# Designing a minibinder against a HIT domain protein

The target was a HIT domain-containing protein from Entomoplasmatales, a member of the histidine triad family.

Target sequence: MLKKDCLFCQIINGEVPSSKVYENEYVYAFLDIFPNSDGHTLVIPKLHSDYFSDTEDLYLAEVAKASKLIANRIYDTLKPKGINYIINEKEEAFQQVFHYHMHVIPKYHRQEGYNFNINPNDDLTSLDEIKNKIAIK

The starting binder was a largely helical chain of 75 residues: RPLTRAEAAARLERVIERLKRDPEMRAKAERVEAYVQRQGAARVVSRMPPAALELGPERFDRYVRLHVDGPDGFQ

Co-folded model of the target and the binder:
Amino acid sequence: MLKKDCLFCQIINGEVPSSKVYENEYVYAFLDIFPNSDGHTLVIPKLHSDYFSDTEDLYLAEVAKASKLIANRIYDTLKPKGINYIINEKEEAFQQVFHYHMHVIPKYHRQEGYNFNINPNDDLTSLDEIKNKIAIK
Amino acid sequence: RPLTRAEAAARLERVIERLKRDPEMRAKAERVEAYVQRQGAARVVSRMPPAALELGPERFDRYVRLHVDGPDGFQ
Repeated sequence: MLKKDCLFCQIINGEVPSSKVYENEYVYAFLDIFPNSDGHTLVIPKLHSDYFSDTEDLYLAEVAKASKLIANRIYDTLKPKGINYIINEKEEAFQQVFHYHMHVIPKYHRQEGYNFNINPNDDLTSLDEIKNKIAIK
Repeated sequence: RPLTRAEAAARLERVIERLKRDPEMRAKAERVEAYVQRQGAARVVSRMPPAALELGPERFDRYVRLHVDGPDGFQ
């Protein structure tokens, strides 16, 4: 269930200190120590899985429900103008801790907190070709 | 031997500087350094859980390294 050399597993079991926001049977949620904005929260399953795509459906649902609960609390208390919900999967998509986690990142001003750069790719494949490759029956 | 906030802030900066000299850690350490320089080391430390300062010097350094070295860095 927990993985010995995983930072987030060590946080769940109390080996590494954290600022806990919420916990239930399936989910642990805590503040990022290098937050992009006030209230930047990480919501993680207690069952270790490296990626969103590897996580059992029950735990995906429970993380999503906890993220919504926490987001509503943030709106009620910190009064952000919006929230970014970010899931990074694998290193090229900026995942750094390989324990699935949902970022809940409050946005107070458009130019502050979480910002991303867009590097346009002008050589994209046709939509029909992509649809033919990825559509699920 | 709990750390004061000033001691923790100084140690945070020293751990990051040390990690920049390690080729495997340099990119991660540089990203965290940029964040800490923008925010201020004292401010970063003030947002840490209080128990982190109570770890003492050596365990605090390891705590920082874990958060820099872990697979989860910042863009």

Its site lay mostly on target loops, including the nonpolar stretches V16–P17 and I33–F34–P35, along with Q96 and the helical residue L7. All structures and binding outcomes here were estimated by computation, and none was measured. Every substitution was made in the binder, on the best design so far.

## Design 1: V44I, A52R and Y63Q

Binder V44, in helix 3, lay against target F34, and A52, in helix 4, grazed target P17. Y63, in helix 5, covered target V16, P17 and I33. Predicted binding strength was lower than for the starting design. No reliable pose emerged. Replacing an aromatic ring with a polar amide on a nonpolar patch may have been costly, but no substitution was isolated.

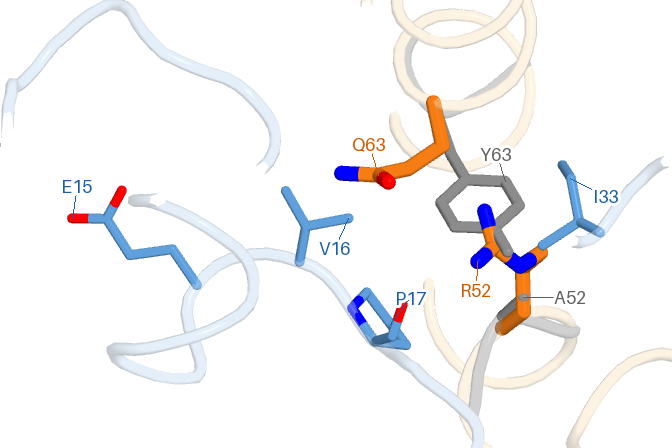
Y63Q and A52R, overlaid on the earlier pose near target E15, V16, P17 and I33, with old side chains gray, new ones orange and target residues blue. In every panel, a dashed line is a polar contact in that particular model; the text goes by what most predictions agree on, which may be fewer bonds.

## Design 2: Y63F, D72S and G73Q

Y63 was changed together with D72 and G73, in the binder's terminal loop, which respectively contacted and brushed target Q96. The variant showed greatly improved predicted binding, and all three substitutions were carried forward.

F63 kept the tyrosine's partners, suggesting that the hydroxyl was dispensable. S72 hydrogen-bonded to target D32 and touched F34. Q73 hydrogen-bonded to target N88 and, through its backbone, to N36, while resting on H103. Binder G70 and P71 also gained contacts. A better-seated loop was a plausible cause, though the credit belonged to the set.

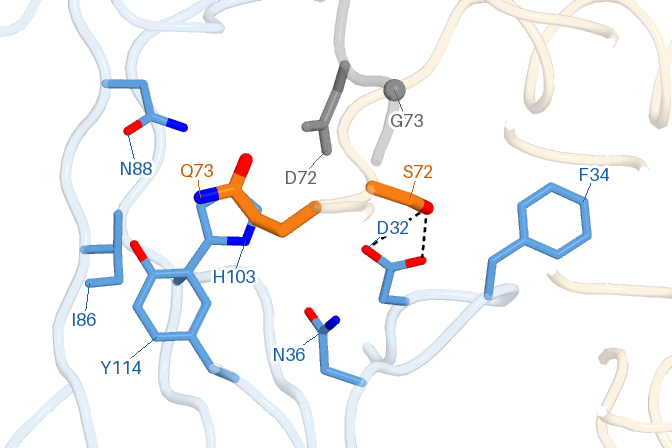
D72S and G73Q near target D32, F34, N36, N88 and H103, with the old binder overlaid on the new pose.

## Design 3: A52F and L66F

Binder A52 lay at the edge of target P17, and L66, in helix 5, rested on target L7. In the prediction, this variant fell far short of the best design so far. It could not be placed with confidence, so no contacts explained the loss, but either ring might have been too bulky.

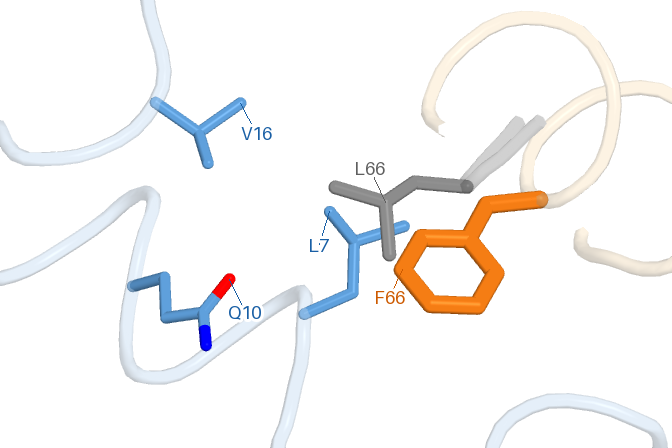
L66F beside target L7, Q10 and V16.

## Design 4: G70A

Binder G70, at the end of helix 5, made a backbone hydrogen bond to target Q96. Computed binding was weaker with alanine. A70 touched target V97 instead, and neighboring P71 moved from target F8, L42 and V97 onto Q96. Glycine allows backbone angles that alanine disfavors, so the methyl group may have redirected the loop.

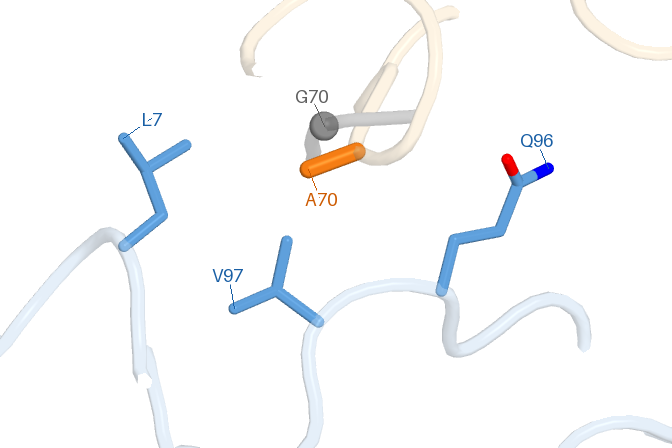
G70A with target L7, Q96 and V97.

## Design 5: K28R and Y35F

Both positions lay in binder helix 2. K28 contacted target Q96, while Y35 lay against target F34 and P35 and hydrogen-bonded to the P35 backbone. The variant showed sharply reduced predicted binding.

R28 still reached Q96. F35 kept the packing but, lacking a hydroxyl, lost the hydrogen bond, and the bonds from binder G70 and S72 also disappeared. The missing hydroxyl was a reasonable suspect, although K28R could have contributed.

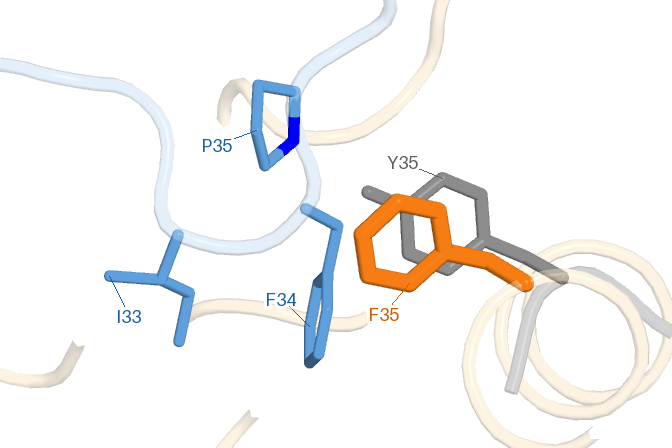
Y35F next to target I33, F34 and P35.

## Design 6: K28E and F74W

Binder K28 touched target Q96, and F74, in the terminal loop, sat on target F34. Modelled binding underperformed the best design so far. E28 hardly reached Q96. W74 hydrogen-bonded to target N36 and contacted I105 and Y114, but binder G70 and Q73 lost hydrogen bonds. The larger ring may have won its contacts at its neighbors' expense, though the charge reversal was not tested separately.

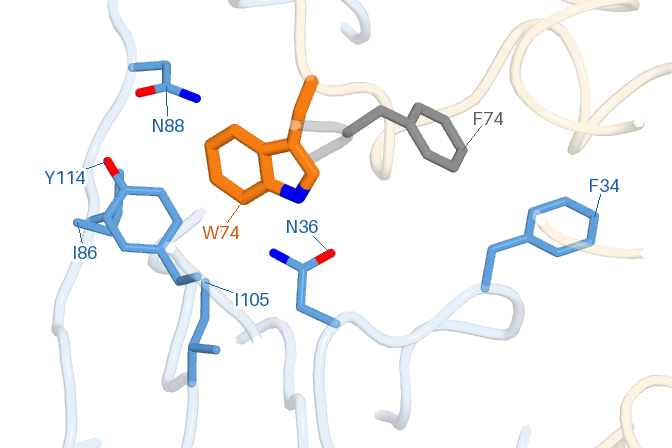
F74W among target F34, N36, I105 and Y114.

## Design 7: M48Y and L66F

M48, in the binder loop after helix 3, skimmed target I33, and L66 lay on target L7. Binding was expected to be much weaker than for the best design so far. Y48 settled on I33 and F66 reached both L7 and V16, yet binder S72 and Q73 lost their hydrogen bonds. The added bulk may have shifted the binder enough to unseat its terminal loop.

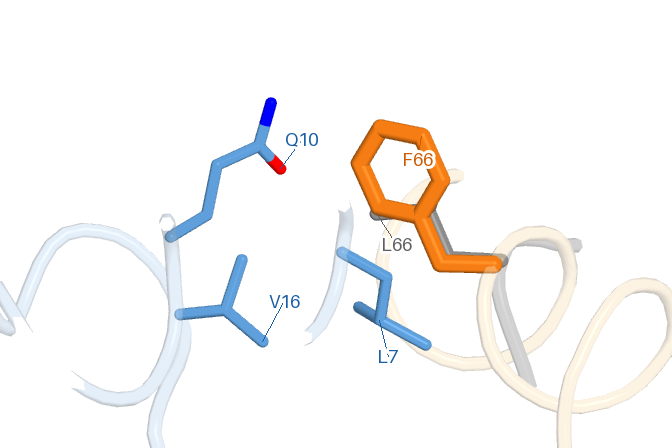
L66F near target L7, Q10 and V16.

## Design 8: P71Y

Binder P71, in the terminal loop, lay against target F8, L42 and V97. The variant showed improved predicted binding, and P71Y was retained.

Y71 packed on target F34 instead. Binder H67 also reached F34, and F74 met target Y114, while hydrogen bonds from G70, S72 and Q73 were lost. Removing proline's backbone constraint probably let the loop rearrange, with aromatic packing outweighing those bonds.

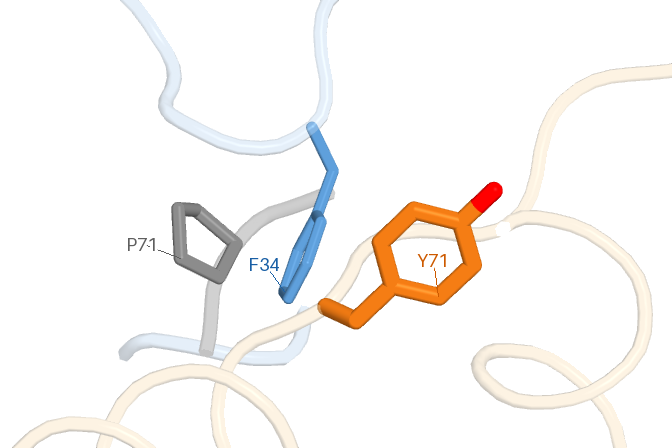
P71Y at target F34, with the old binder overlaid on the new pose.

## Design 9: K28E, P49V and R62E

Binder K28 now only brushed target Q96. P49, in the loop before helix 4, rested on target P17 and S18, and R62, in helix 5, grazed target Q10 and V16. Computed binding lagged far behind the best design so far.

E28 and V49 kept their predecessors' contacts, E62 had no stable partner, and binder H67 left target F34. These small differences did not explain so large a loss. Proline's rigidity may have mattered, as may the two charge reversals.

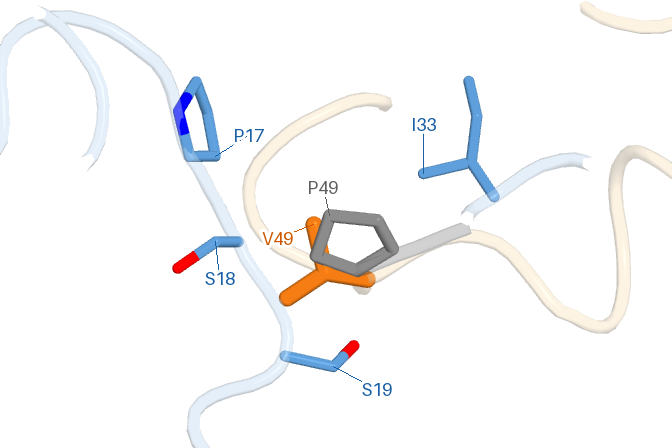
P49V alongside target P17, S18, S19 and I33.

## Design 10: K28Q and R62E

Both binder residues were peripheral, K28 near target Q96 and R62 near target Q10 and V16. Predicted binding strength exceeded that of the best design so far, and both substitutions were kept.

Q28 remained marginal and E62 made no lasting contact, but binder F74 gained a backbone hydrogen bond to target N36 and packing on I86. The benefit was presumably indirect, perhaps electrostatic. Since R62E appeared here too, the loss in design 9 more likely involved K28E or P49V.

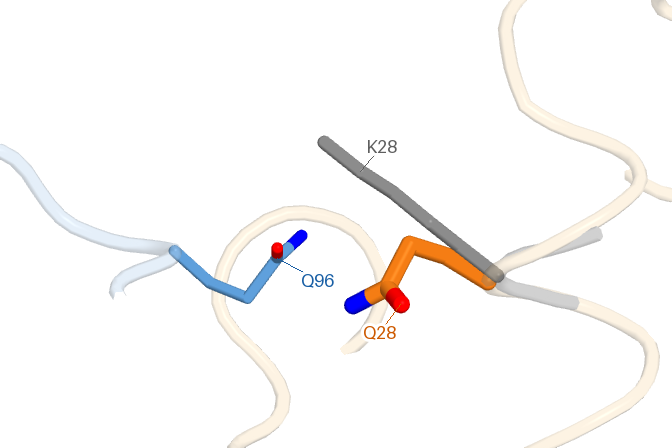
K28Q near target Q96.

## Design 11: Q73I

In the rearranged loop, binder Q73 only skimmed target F94 and Q96. The variant showed essentially unchanged predicted binding and was not adopted. I73 packed on F94, while binder F74 lost its hydrogen bond to target N36. The gain and loss may have cancelled, or both may have mattered little.

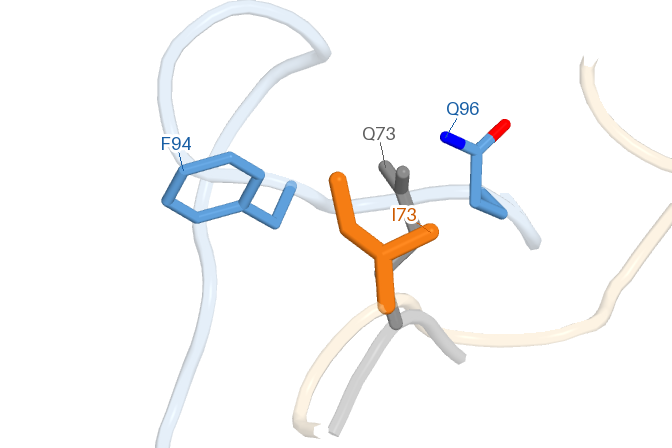
Q73I beside target F94 and Q96.

## Design 12: Y35S

Binder Y35 covered target F34 and P35 and hydrogen-bonded to the P35 backbone. Modelled binding fell well below the best design so far. S35 held no steady contact, and binder F74 lost its bond to target N36. Serine has a hydroxyl but is apparently too short to deliver it. Together with design 5, this suggested that both ring and hydroxyl were needed.

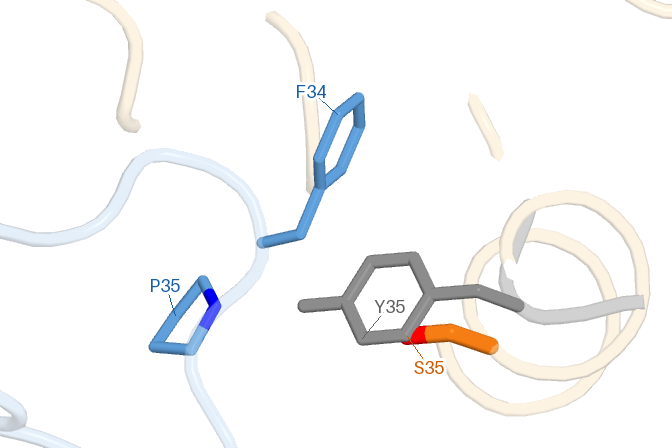
Y35S facing target F34 and P35.

## Design 13: V32T, A52K and Y71M

Binder V32, in helix 2, and Y71 both lay against target F34, while A52 bordered target P17. Expected binding strength was far lower than for the best design so far, and the pose was uncertain. A more polar side chain and a lost ring could both have weakened the packing around F34, but the lysine's effect could not be separated.

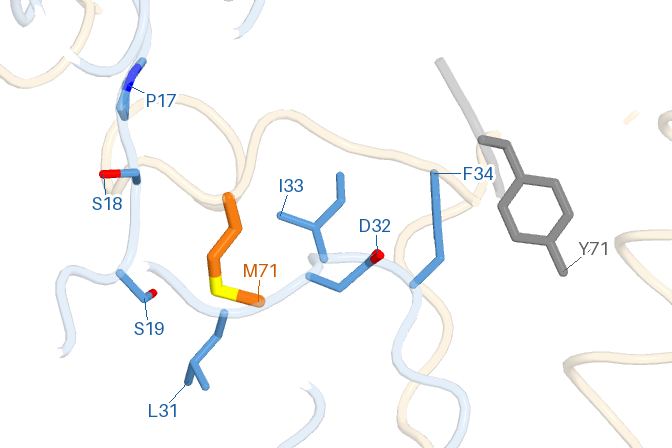
Y71M, overlaid on the earlier pose near target L31, D32, I33 and F34.

## Design 14: Y35M, L55V and R59H

Binder Y35 gripped target F34 and P35, L55 in helix 4 contacted target P17, and R59 in helix 5 grazed target E15. The variant showed much poorer predicted binding.

M35 retained only F34, and neither V55 nor H59 kept a stable contact. Binder F74 left target N36, while R47 and S72 found new partners. The result fitted a need for tyrosine at 35, although shortening L55 may also have hurt.

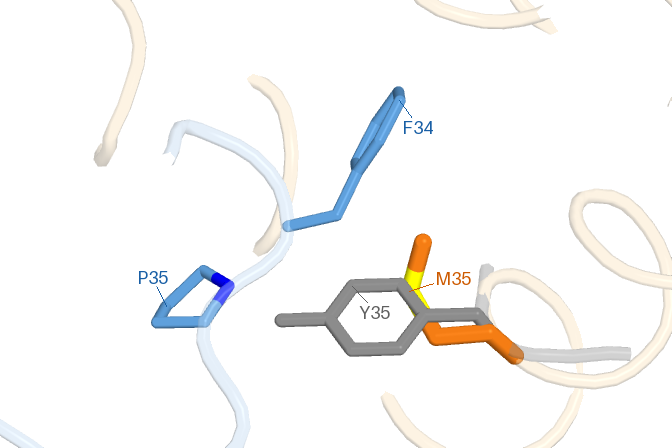
Y35M with target F34 and P35.

## Design 15: P49F and H67M

Binder P49 lay on target P17 and S18, and H67, in helix 5, bridged target L7, I33 and F34. Computed binding trailed the best design so far by a wide margin. No dependable pose was found. Both residues had compact rings that may have suited their positions, but their roles were not separated.

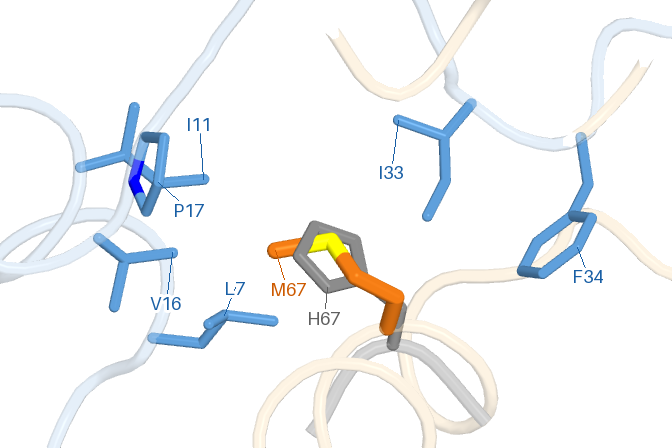
H67M among target L7, I11, I33 and F34.

## Design 16: L66F

Binder L66, resting on target L7, was now changed alone. Predicted binding strength was far below that of the best design so far. F66 still touched L7, but binder F74 lost its contacts with target N36, and Q73 moved onto target F94. The rigid ring probably fitted less well than leucine. This substitution alone could therefore have accounted for the losses in designs 3 and 7.

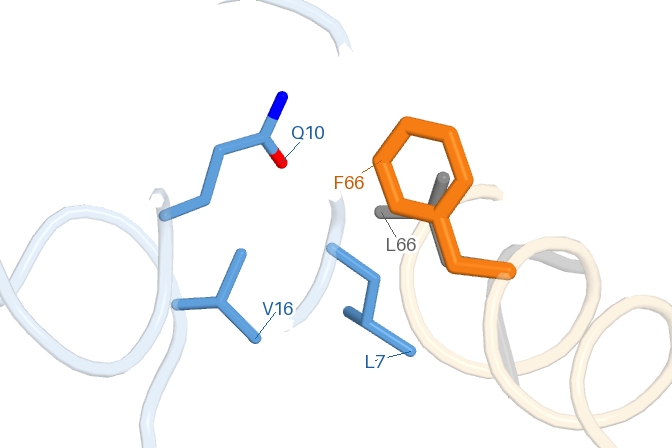
L66F with target L7, Q10 and V16.

## Design 17: V44Q

Binder V44 packed against target F34. The variant showed about the same predicted binding and was not carried forward. Q44 kept that packing and hydrogen-bonded to the backbone of target I33. Binder R47 reached target P35, while F74 lost its contacts with N36. As in design 11, losing the N36 hydrogen bond did not necessarily lower the prediction.

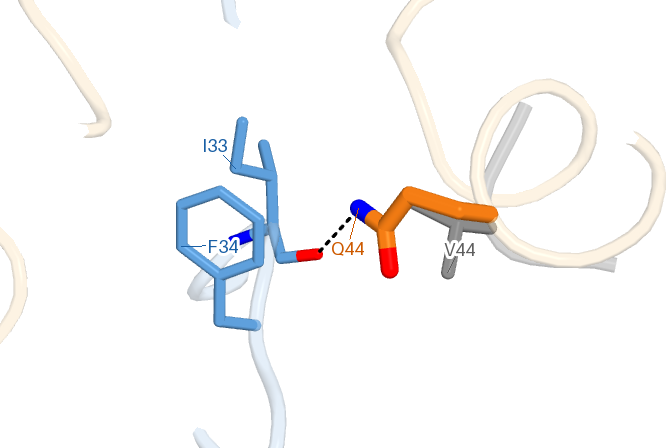
V44Q next to target I33 and F34.

## What the predictions favor

Design 10 was the best overall, carrying K28Q, R62E, Y63F, P71Y, D72S and G73Q. Its modelled interface was confident, and its predicted binding far exceeded that of the start.

Final sequence: RPLTRAEAAARLERVIERLKRDPEMRAQAERVEAYVQRQGAARVVSRMPPAALELGPERFDEFVRLHVDGYSQFQ

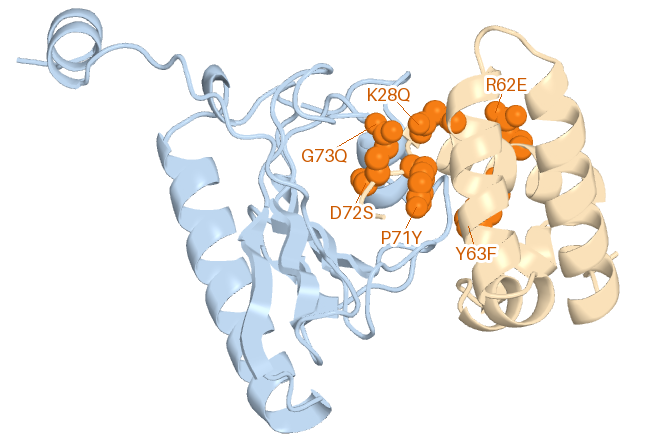
The final complex, with the target pale blue, the binder pale orange and side chains that differ from the start as orange spheres.

The predictions favored surrounding target F34 with nonpolar and aromatic side chains, supplied by binder V32, Y35, V44, H67 and Y71. Position 35 appeared to need tyrosine, which both packs and reaches the backbone of target P35. Tyrosine beat proline at 71, and position 44 tolerated glutamine.

Target P17 was covered by binder P49, A51, L55 and F63, the last also spanning target V16 and I33. Leucine at 66 suited target L7. In the terminal region, glycine was preferred to alanine at 70 when tested, and position 73 accepted glutamine or isoleucine. F74 nestled among target N36, H40, I86, H103, I105 and Y114.

The clearest changes to avoid were phenylalanine at 66 and serine at 35. Other replacements of Y35, changes at P49 or H67, large residues at 52 and tryptophan at 74 also fared poorly, though only in combinations. Overall, the predictions favored well-fitted packing around target F34 and P17 over added bulk or extra hydrogen bonds.